# Mutating a minibinder against ribosomal RNA small subunit methyltransferase G

Target sequence, from environmental samples and possibly a single domain: MKEIELFNGAYGLVSVNNTDELIIRHILDSLAPLRIILRLLDEKSGIRIADAGSGAGLPGIPLAIALPDCEFTLIEKMGRRAGFLLNTKAVLGLSNVIIEEGELEKTAPGQFDLVTFRAFKPLEPKLLKTLFRACRNEGIIAAYKGRREKIEAETAPLEKLYEKLETIAYTTPFLDEERHLVVIRPKQ

Starting binder, 65 residues: DDDDEIDDESDEEIRKKIDKRLVGLGEIEGEDSENLETIKKQLKKLIRFMVSFIKYLRRLRRRRR

Backbone model:
Amino acid sequence: MKEIELFNGAYGLVSVNNTDELIIRHILDSLAPLRIILRLLDEKSGIRIADAGSGAGLPGIPLAIALPDCEFTLIEKMGRRAGFLLNTKAVLGLSNVIIEEGELEKTAPGQFDLVTFRAFKPLEPKLLKTLFRACRNEGIIAAYKGRREKIEAETAPLEKLYEKLETIAYTTPFLDEERHLVVIRPKQ
Amino acid sequence: DDDDEIDDESDEEIRKKIDKRLVGLGEIEGEDSENLETIKKQLKKLIRFMVSFIKYLRRLRRRRR
């Protein structure tokens, strides 16, 4: 039960009672802002992406499937979740995915062009500094978030810590809920 | 209840649901048909794997029966 609840609880229980519908919805939700993410990557080569607190691999694994030329590091501290990610990588043959079992705070600094996360931790100053530490120069943070009102409350205290923050709305097929990608660029 | 109804949908029913939901993937990706087809195949594998894993966890919950 705990594994099912951890898998589902991060993304909520919607009106759908069917497990396959819930999983498909979460995968679609992961991919819905793909065009926004492609714009952030600006067609560079050798892009390295981290998915912080990857959990069941969302958004990391759907993005890795859609972006086979990018290298993904899925960071997850819980051994059972990291084991699930390793099995998923093996079953799908995802050569562009690395699973890093451990805390985000303990990753080597300056590695990533983009750090994504979804339902990981509240976006507080401490988390933002940890995410920036993981980024290389000019690295970008992309946080999967829901309602704009809640995003505005979370990000108001962060104003002096970043150079630019954008809250970009996107629509997920078959989902009638607010979705935004919060894109954050560090100060130079 | 203790013993939630097991979702025993056939593989064919699951496949149909996946196909319906992935119709719009081309609009999201914007790639040519060959690359898009590879991505669709991998997403179908991912969905099936995750569904099977969740069903497995549900069966373990019922092991006391």

The target site was largely helical and hydrophobic, running from Phe7 and Phe84 past Ile23, Ile27, Leu31 and Ile65 to Pro173 and Phe174, with polar Thr19 and Asp20 alongside. The starting binder covered it mainly with its second and third helices.

Nothing here was measured: the structures were predicted, and each effect reflects a computed rating of the interface. Every variant was built on the best design so far, the current lead. Mutated residues belong to the binder, and their contact partners to the target.

## Lys45 to Glu

Lys45, on the third helix, only grazed target Val91 and Leu92. The charge reversal was predicted to be harmless, and the starting design remained the lead. Glu45 just brushed Leu92, so this peripheral position probably had little to lose.

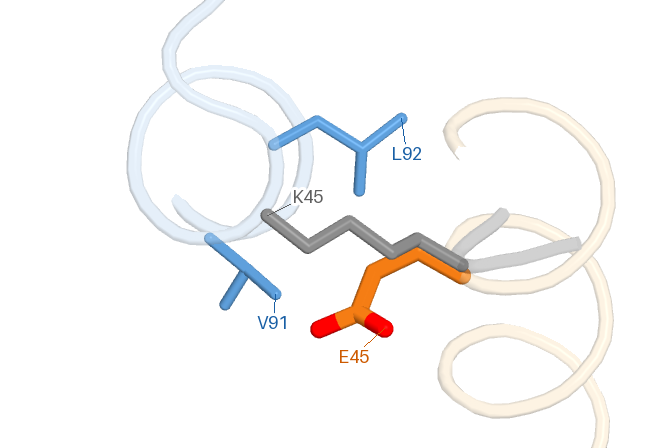
Lys45 to Glu near target Val91 and Leu92, with the old side chain gray, the new one orange and target residues blue. Only one of the repeated predictions is pictured each time, with dashes for its possible hydrogen bonds; the text follows the consensus of the predictions, so the two can differ.

## Ile28 to Tyr

Ile28, on the second helix, rested against target Leu34. Predicted binding hardly moved, and the mutation was not kept. Tyr28 lay on Pro173 and made a backbone hydrogen bond to Arg35, apparently an even trade.

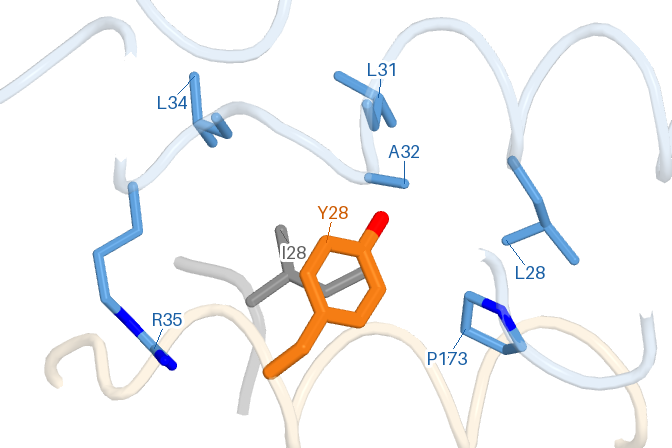
Ile28 to Tyr beside target Leu34, Arg35 and Pro173.

## Glu9 to Arg, Leu22 to Tyr, Gln42 to Val, Phe53 to Leu

Loop residue Glu9 sat near the like charge of target Asp20, and binder Leu22 skimmed Leu28. Gln42 contacted Ile65 and hydrogen-bonded to the Leu92 backbone, while Phe53 met Phe84.

Predicted binding was weaker, and the binder could not be placed reliably. Losing the glutamine's hydrogen bond or the aromatic ring may have outweighed any relief of charge repulsion.

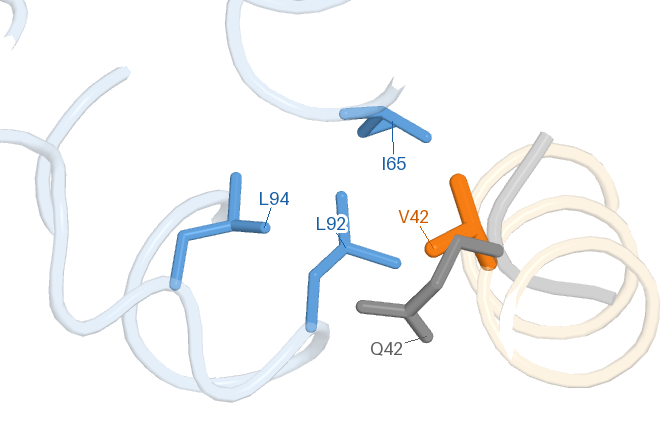
Gln42 to Val, overlaid on the earlier pose, near target Ile65, Leu92 and Leu94.

## Ile47 to Met

Ile47, midway along the third helix, touched target Ile24 and Ile27. The modelled interaction got stronger, making this the current lead.

Met47 reached Ile23 and Ile27, and the binder shifted. Glu9 traded its proximity to Asp20 for a hydrogen bond to Thr19, and Ile18 gained Ile23, although Lys17 and Arg21 lost their original salt bridges. An unbranched, flexible side chain may have let the helices settle better.

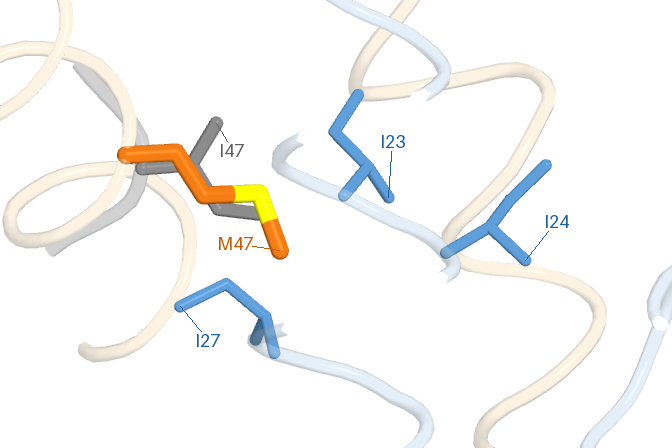
Ile47 to Met among target Ile23, Ile24 and Ile27.

## Glu9 to Asp, Glu27 to Lys, Ile28 to His, Phe53 to Met

Besides Glu9's bond to target Thr19, Glu27 touched Pro173, Ile28 nestled among Leu31, Ala32, Leu34 and Pro173, and Phe53 met Tyr11 and Phe84.

Predicted affinity was far lower, and no dependable pose emerged. Polar histidine in a greasy patch and the lost ring at 53 were both plausible causes.

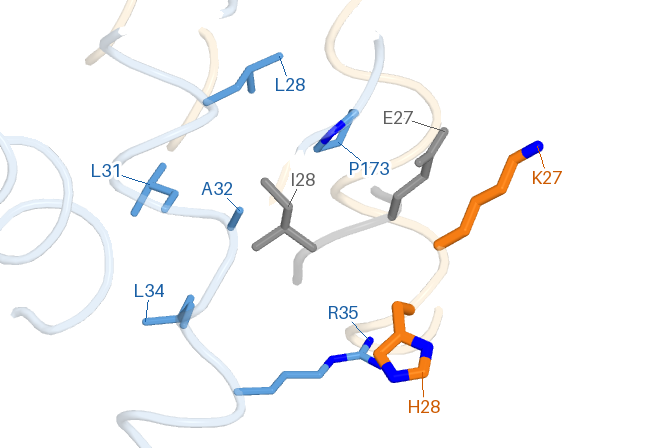
Ile28 to His and Glu27 to Lys, overlaid on the earlier pose, near target Leu31, Leu34 and Pro173.

## Lys17 to Arg, Arg21 to Lys, Arg48 to Met, Leu57 to Val

Lys17 leaned on target Thr19. Arg21, now paired with Asp20, lay across Ile23, Ile24 and Phe174. Arg48 had no consistent partner, and Leu57 touched Phe7 and Tyr11.

The set was computed to be favorable, and all four mutations entered the lead. Arg17 added a salt bridge to Asp20, Lys21 preserved the old contacts, Val57 met Phe7 and Val14, and Met48 stayed free. Flanking the aspartate with positive charges may have helped, though no mutation was isolated.

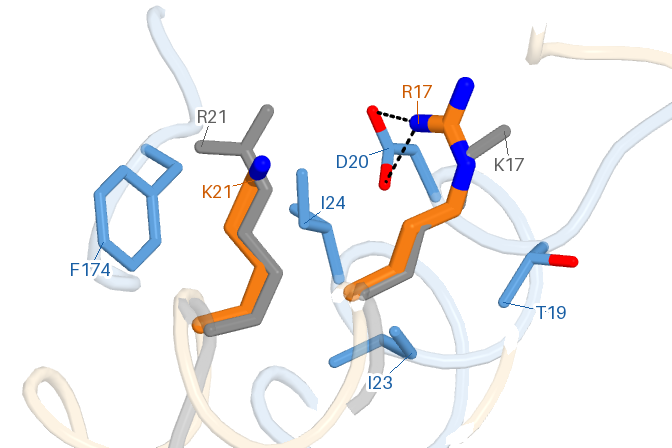
Arg21 to Lys and Lys17 to Arg around target Thr19, Asp20 and Ile23.

## Glu27 to Asp, Ile39 to Tyr, Phe53 to Val, Ile54 to Tyr

Glu27 contacted target Pro173, Ile39 sat on Ala66, and Ile54 on Leu13. Phe53 joined the rings of Phe7, Tyr11 and Phe84.

The modelled interaction got much weaker, leaving the pose uncertain. Valine probably could not fill the aromatic cluster, and the tyrosines may have crowded their neighbors.

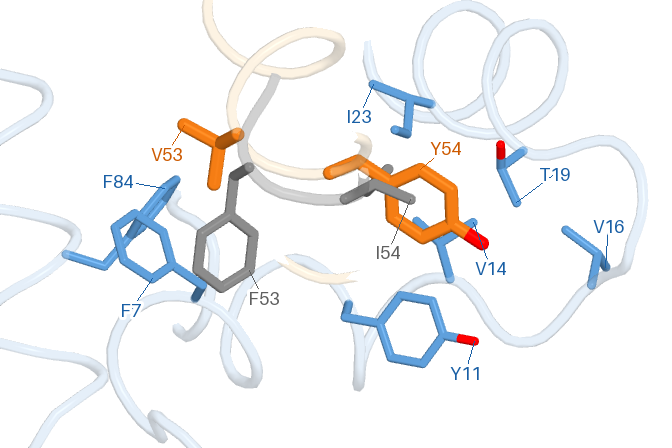
Phe53 to Val and Ile54 to Tyr near target Phe7, Tyr11 and Phe84.

## Arg17 to Lys, Ile18 to Pro, Leu25 to Glu, Leu46 to Ile

Arg17 engaged target Thr19 and Asp20, Ile18 touched Ile23, Leu25 grazed Leu28 and Leu31, and Leu46 fitted against Ile27, Ile61 and Leu92.

This combination was predicted to be very harmful. The binder docked differently, with Ile46 on Pro62 and Ile65 and the other mutated residues disengaged. Proline likely disrupted the second helix, while glutamate would suit the nearby leucines poorly.

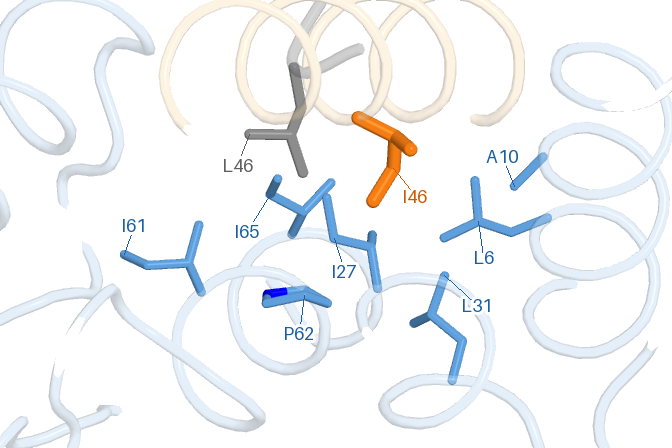
Leu46 to Ile among target Ile27, Ile61, Pro62 and Ile65.

## Ile18 to Met

Ile18 lay against target Ile23. With methionine there, predicted binding was weaker. Met18 still reached Ile23, but despite new contacts elsewhere, Lys21 lost its Asp20 salt bridge, and Lys45 and Arg58 lost hydrogen bonds to the target backbone. The longer side chain may have nudged the binder out of alignment.

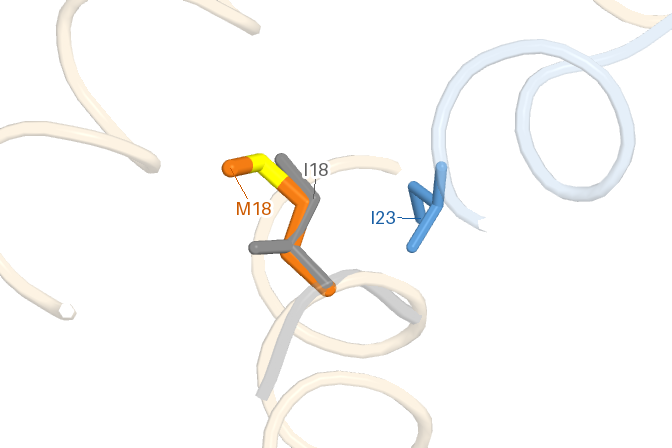
Ile18 to Met against target Ile23.

## Arg17 to Trp, Ile18 to Val, Leu43 to Phe, Val57 to Leu

Arg17 paired with target Asp20, and Ile18 met Ile23. Leu43 sat among Ile27, Leu31, Pro62 and Ile65, while Val57 touched Phe7 and Val14.

Predicted affinity came out lower. Trp17 hydrogen-bonded to Asp20, Val18 scarcely reached Ile23, Phe43 kept the same partners, and Leu57 moved to Tyr11. Neither 17 nor 21 now formed a salt bridge to Asp20, a possible reason for the decline.

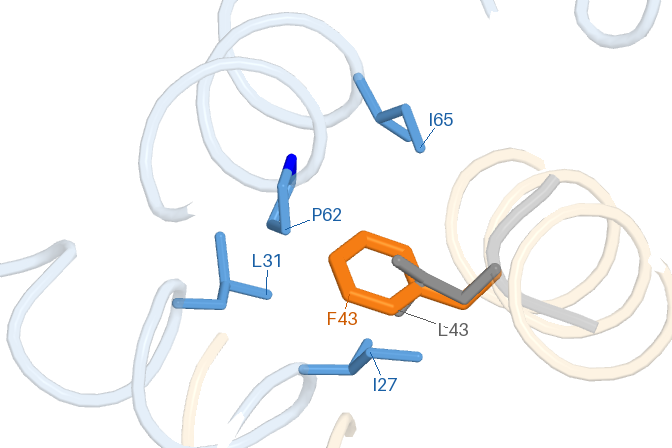
Leu43 to Phe among target Ile27, Leu31, Pro62 and Ile65.

## Ile6 to Leu, Arg17 to Lys, Lys21 to Glu, Tyr56 to Lys

Ile6, on the first helix, covered target Asn17, Asn18 and Thr19. Arg17 and Lys21 paired with Asp20, and Tyr56 hydrogen-bonded to Glu3.

The result was computed to be highly unfavorable. In a shifted pose, Leu6 disengaged, Lys17 touched target Glu21, and Lys56 paired with Glu3. The binder's new Glu21 paired with Arg25, perhaps after being repelled by Asp20.

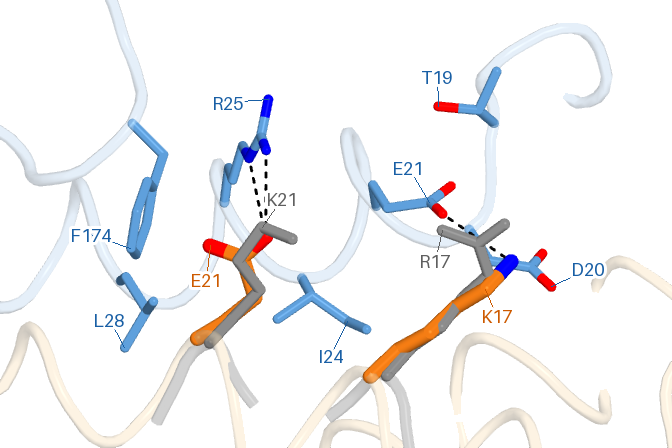
Lys21 to Glu and Arg17 to Lys near target Asp20, Glu21 and Arg25.

## Asp4 to Ala, Ile18 to Val, Gly30 to Tyr, Val51 to Arg

Ile18 rested on target Ile23. The rest made glancing contacts: Asp4 around Asn17, loop residue Gly30 with Arg35, and Val51 with Leu22.

Predicted binding was much weaker. The binder slid, Val18 only brushed Ile23, and the other new residues found no stable partners. Replacing glycine may have strained the loop, though the contacts did not identify a cause.

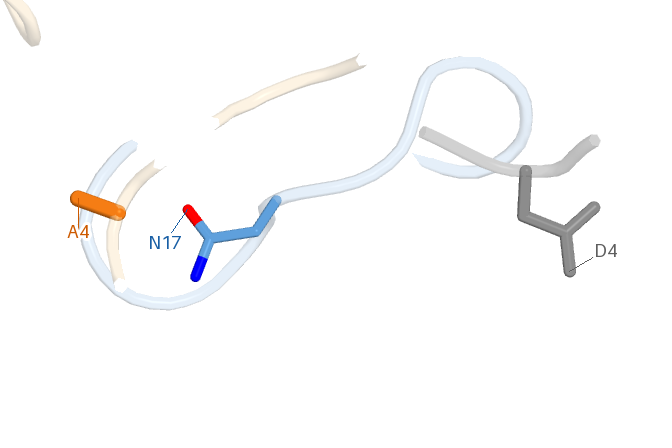
Asp4 to Ala near target Asn17, with the old binder overlaid on the new pose.

## Asp4 to Asn, Leu22 to Glu

Asp4 skimmed target Asn17 through Thr19, and binder Leu22 had no lasting target contact. Predicted affinity fell sharply, with no trustworthy pose. The contacts did not explain this, although Leu22 may have supported the binder's own fold.

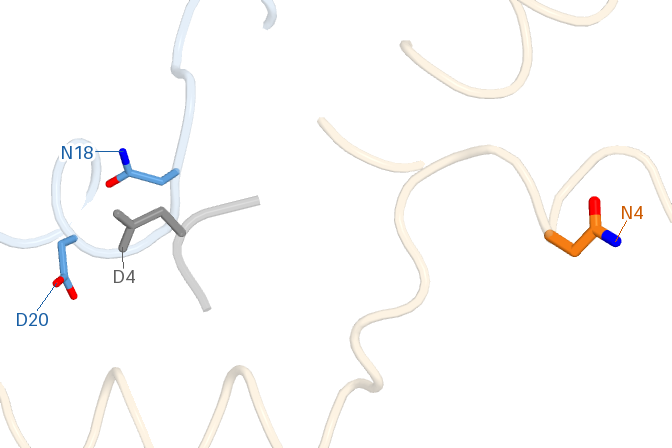
Asp4 to Asn, overlaid on the earlier pose, near target Asn18 and Asp20.

## Ile28 to Met, Val57 to Leu

Ile28 contacted target Leu31, Ala32, Leu34 and Pro173, and Val57 met Phe7 and Val14. The pair was predicted to be strongly harmful.

Met28 lost Leu31 and Leu34, Leu57 exchanged Val14 for Tyr11, and Leu43 came off Ile27. Earlier leads had tolerated Leu57, which cast some suspicion on Met28.

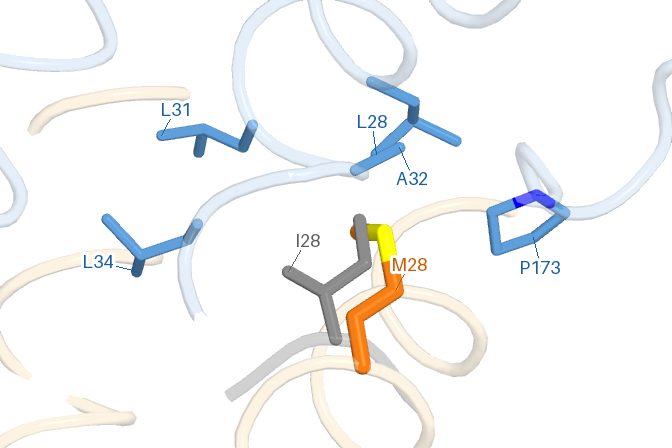
Ile28 to Met near target Leu31, Ala32, Leu34 and Pro173.

## Lys21 to Met

Lys21 paired with target Asp20 while lying across Ile23, Ile24 and Phe174. The modelled interaction got far weaker with methionine.

Met21 retained Ile24 and Phe174 but lost Asp20 and Ile23, and the binder shifted. Since the two side chains are similar in length, the positive charge probably helped position the helix.

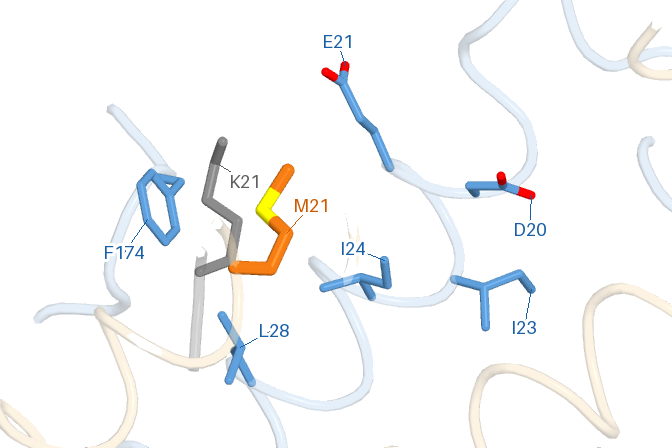
Lys21 to Met near target Asp20, Ile24 and Phe174.

## Glu29 to Met, Met47 to Thr

Glu29 barely reached target Leu34 and Arg35, while Met47 contacted Ile23 and Ile27. Predicted binding was stronger, and both mutations joined the lead.

Met29 settled on Leu34 with a backbone hydrogen bond to Arg35, Thr47 met target Leu22, and Met50 gained Leu58. Lys21 stayed against Asp20 without a salt bridge. Methionine plausibly suited Leu34 better than glutamate, but either mutation could have driven the gain.

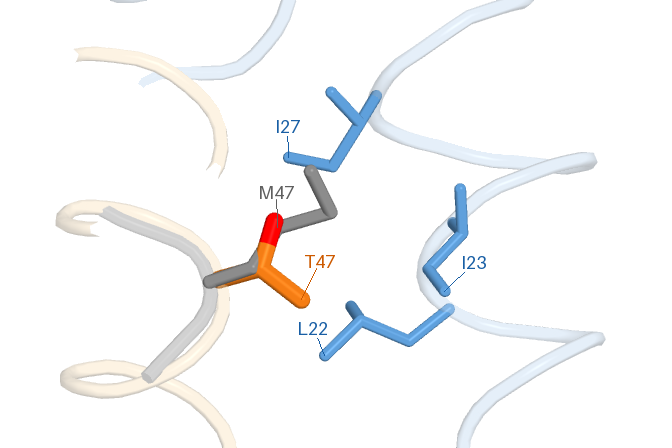
Met47 to Thr near target Leu22, Ile23 and Ile27.

## Arg17 to Lys, Ile18 to Ala, Lys21 to Arg, Arg64 to Leu

Arg17 and Lys21 flanked target Asp20, Ile18 touched Ile23, and Arg64 grazed Met1. Predicted affinity was essentially unchanged, so the lead stood.

The Asp20 salt bridge passed from 17 to Arg21, and Leu64 reached Glu3 and Phe7. Ala18 hardly touched Ile23, but binder Leu22 took up that contact, so gains and losses apparently balanced.

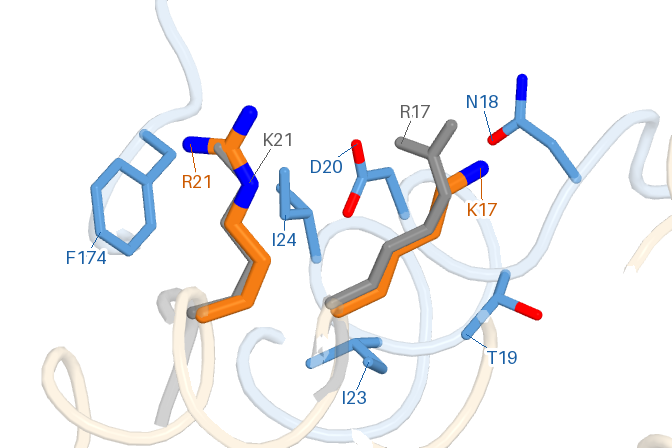
Lys21 to Arg and Arg17 to Lys around target Thr19, Asp20 and Ile23.

## Ile14 to Gln, Ile28 to Met, Met29 to Trp, Lys45 to His

Ile14 brushed target Thr19, Ile28 met Leu31, Ala32 and Pro173, and Met29 covered Leu34. Lys45 hydrogen-bonded to the Val91 backbone.

Together these were computed to be unfavorable. Gln14 stayed marginal and Trp29 added Leu31, but Met28 lost its backbone bond to Arg35 and His45 the bond to Val91. Those losses may have outweighed the extra packing.

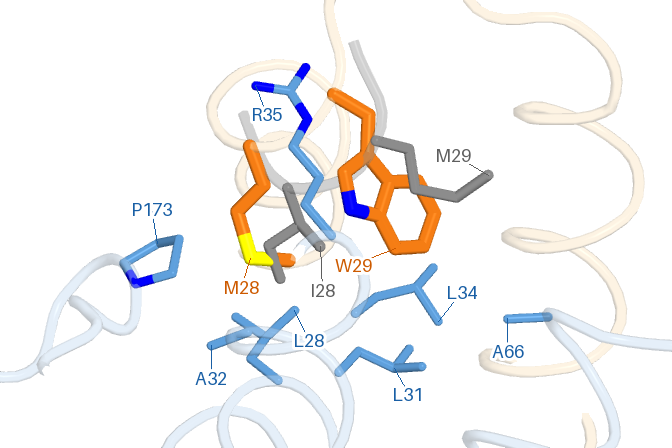
Ile28 to Met and Met29 to Trp near target Leu31, Leu34 and Arg35.

## The best design and what the target wants

The best design came from the Glu29 to Met, Met47 to Thr variant: DDDDEIDDESDEEIRKRIDKKLVGLGEIMGEDSENLETIKKQLKKLTMFMVSFIKYVRRLRRRRR

It carried Arg17, Lys21, Met29, Thr47, Met48 and Val57, with a confidently modelled interface and far stronger predicted binding than the start.

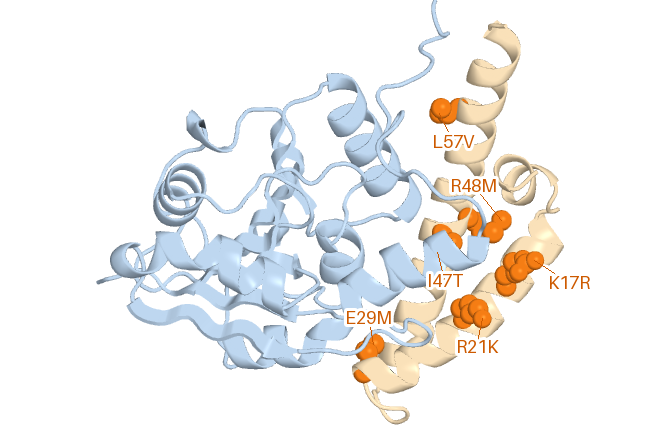
The final complex, with the target pale blue, the binder pale orange and side chains differing from the start as orange spheres.

The predictions favored a hydrophobic third-helix face: binder Leu43 and Leu46 against target Ile27, Pro62 and Ile65, and Phe49 and Phe53 around target Phe84. Every replacement of Phe53 fared poorly, though always alongside other mutations. At 47, methionine beat isoleucine, and threonine worked together with Met29.

On the second helix, they favored lysine or arginine at 17 and 21 beside target Asp20, isoleucine over methionine at 18, and nonpolar Ile28 and Met29 toward target Leu31, Leu34 and Pro173.

They argued most clearly against removing the positive charge at 21. More tentatively, they disfavored methionine at 28, proline at 18, and new acidic residues at 22 or 25.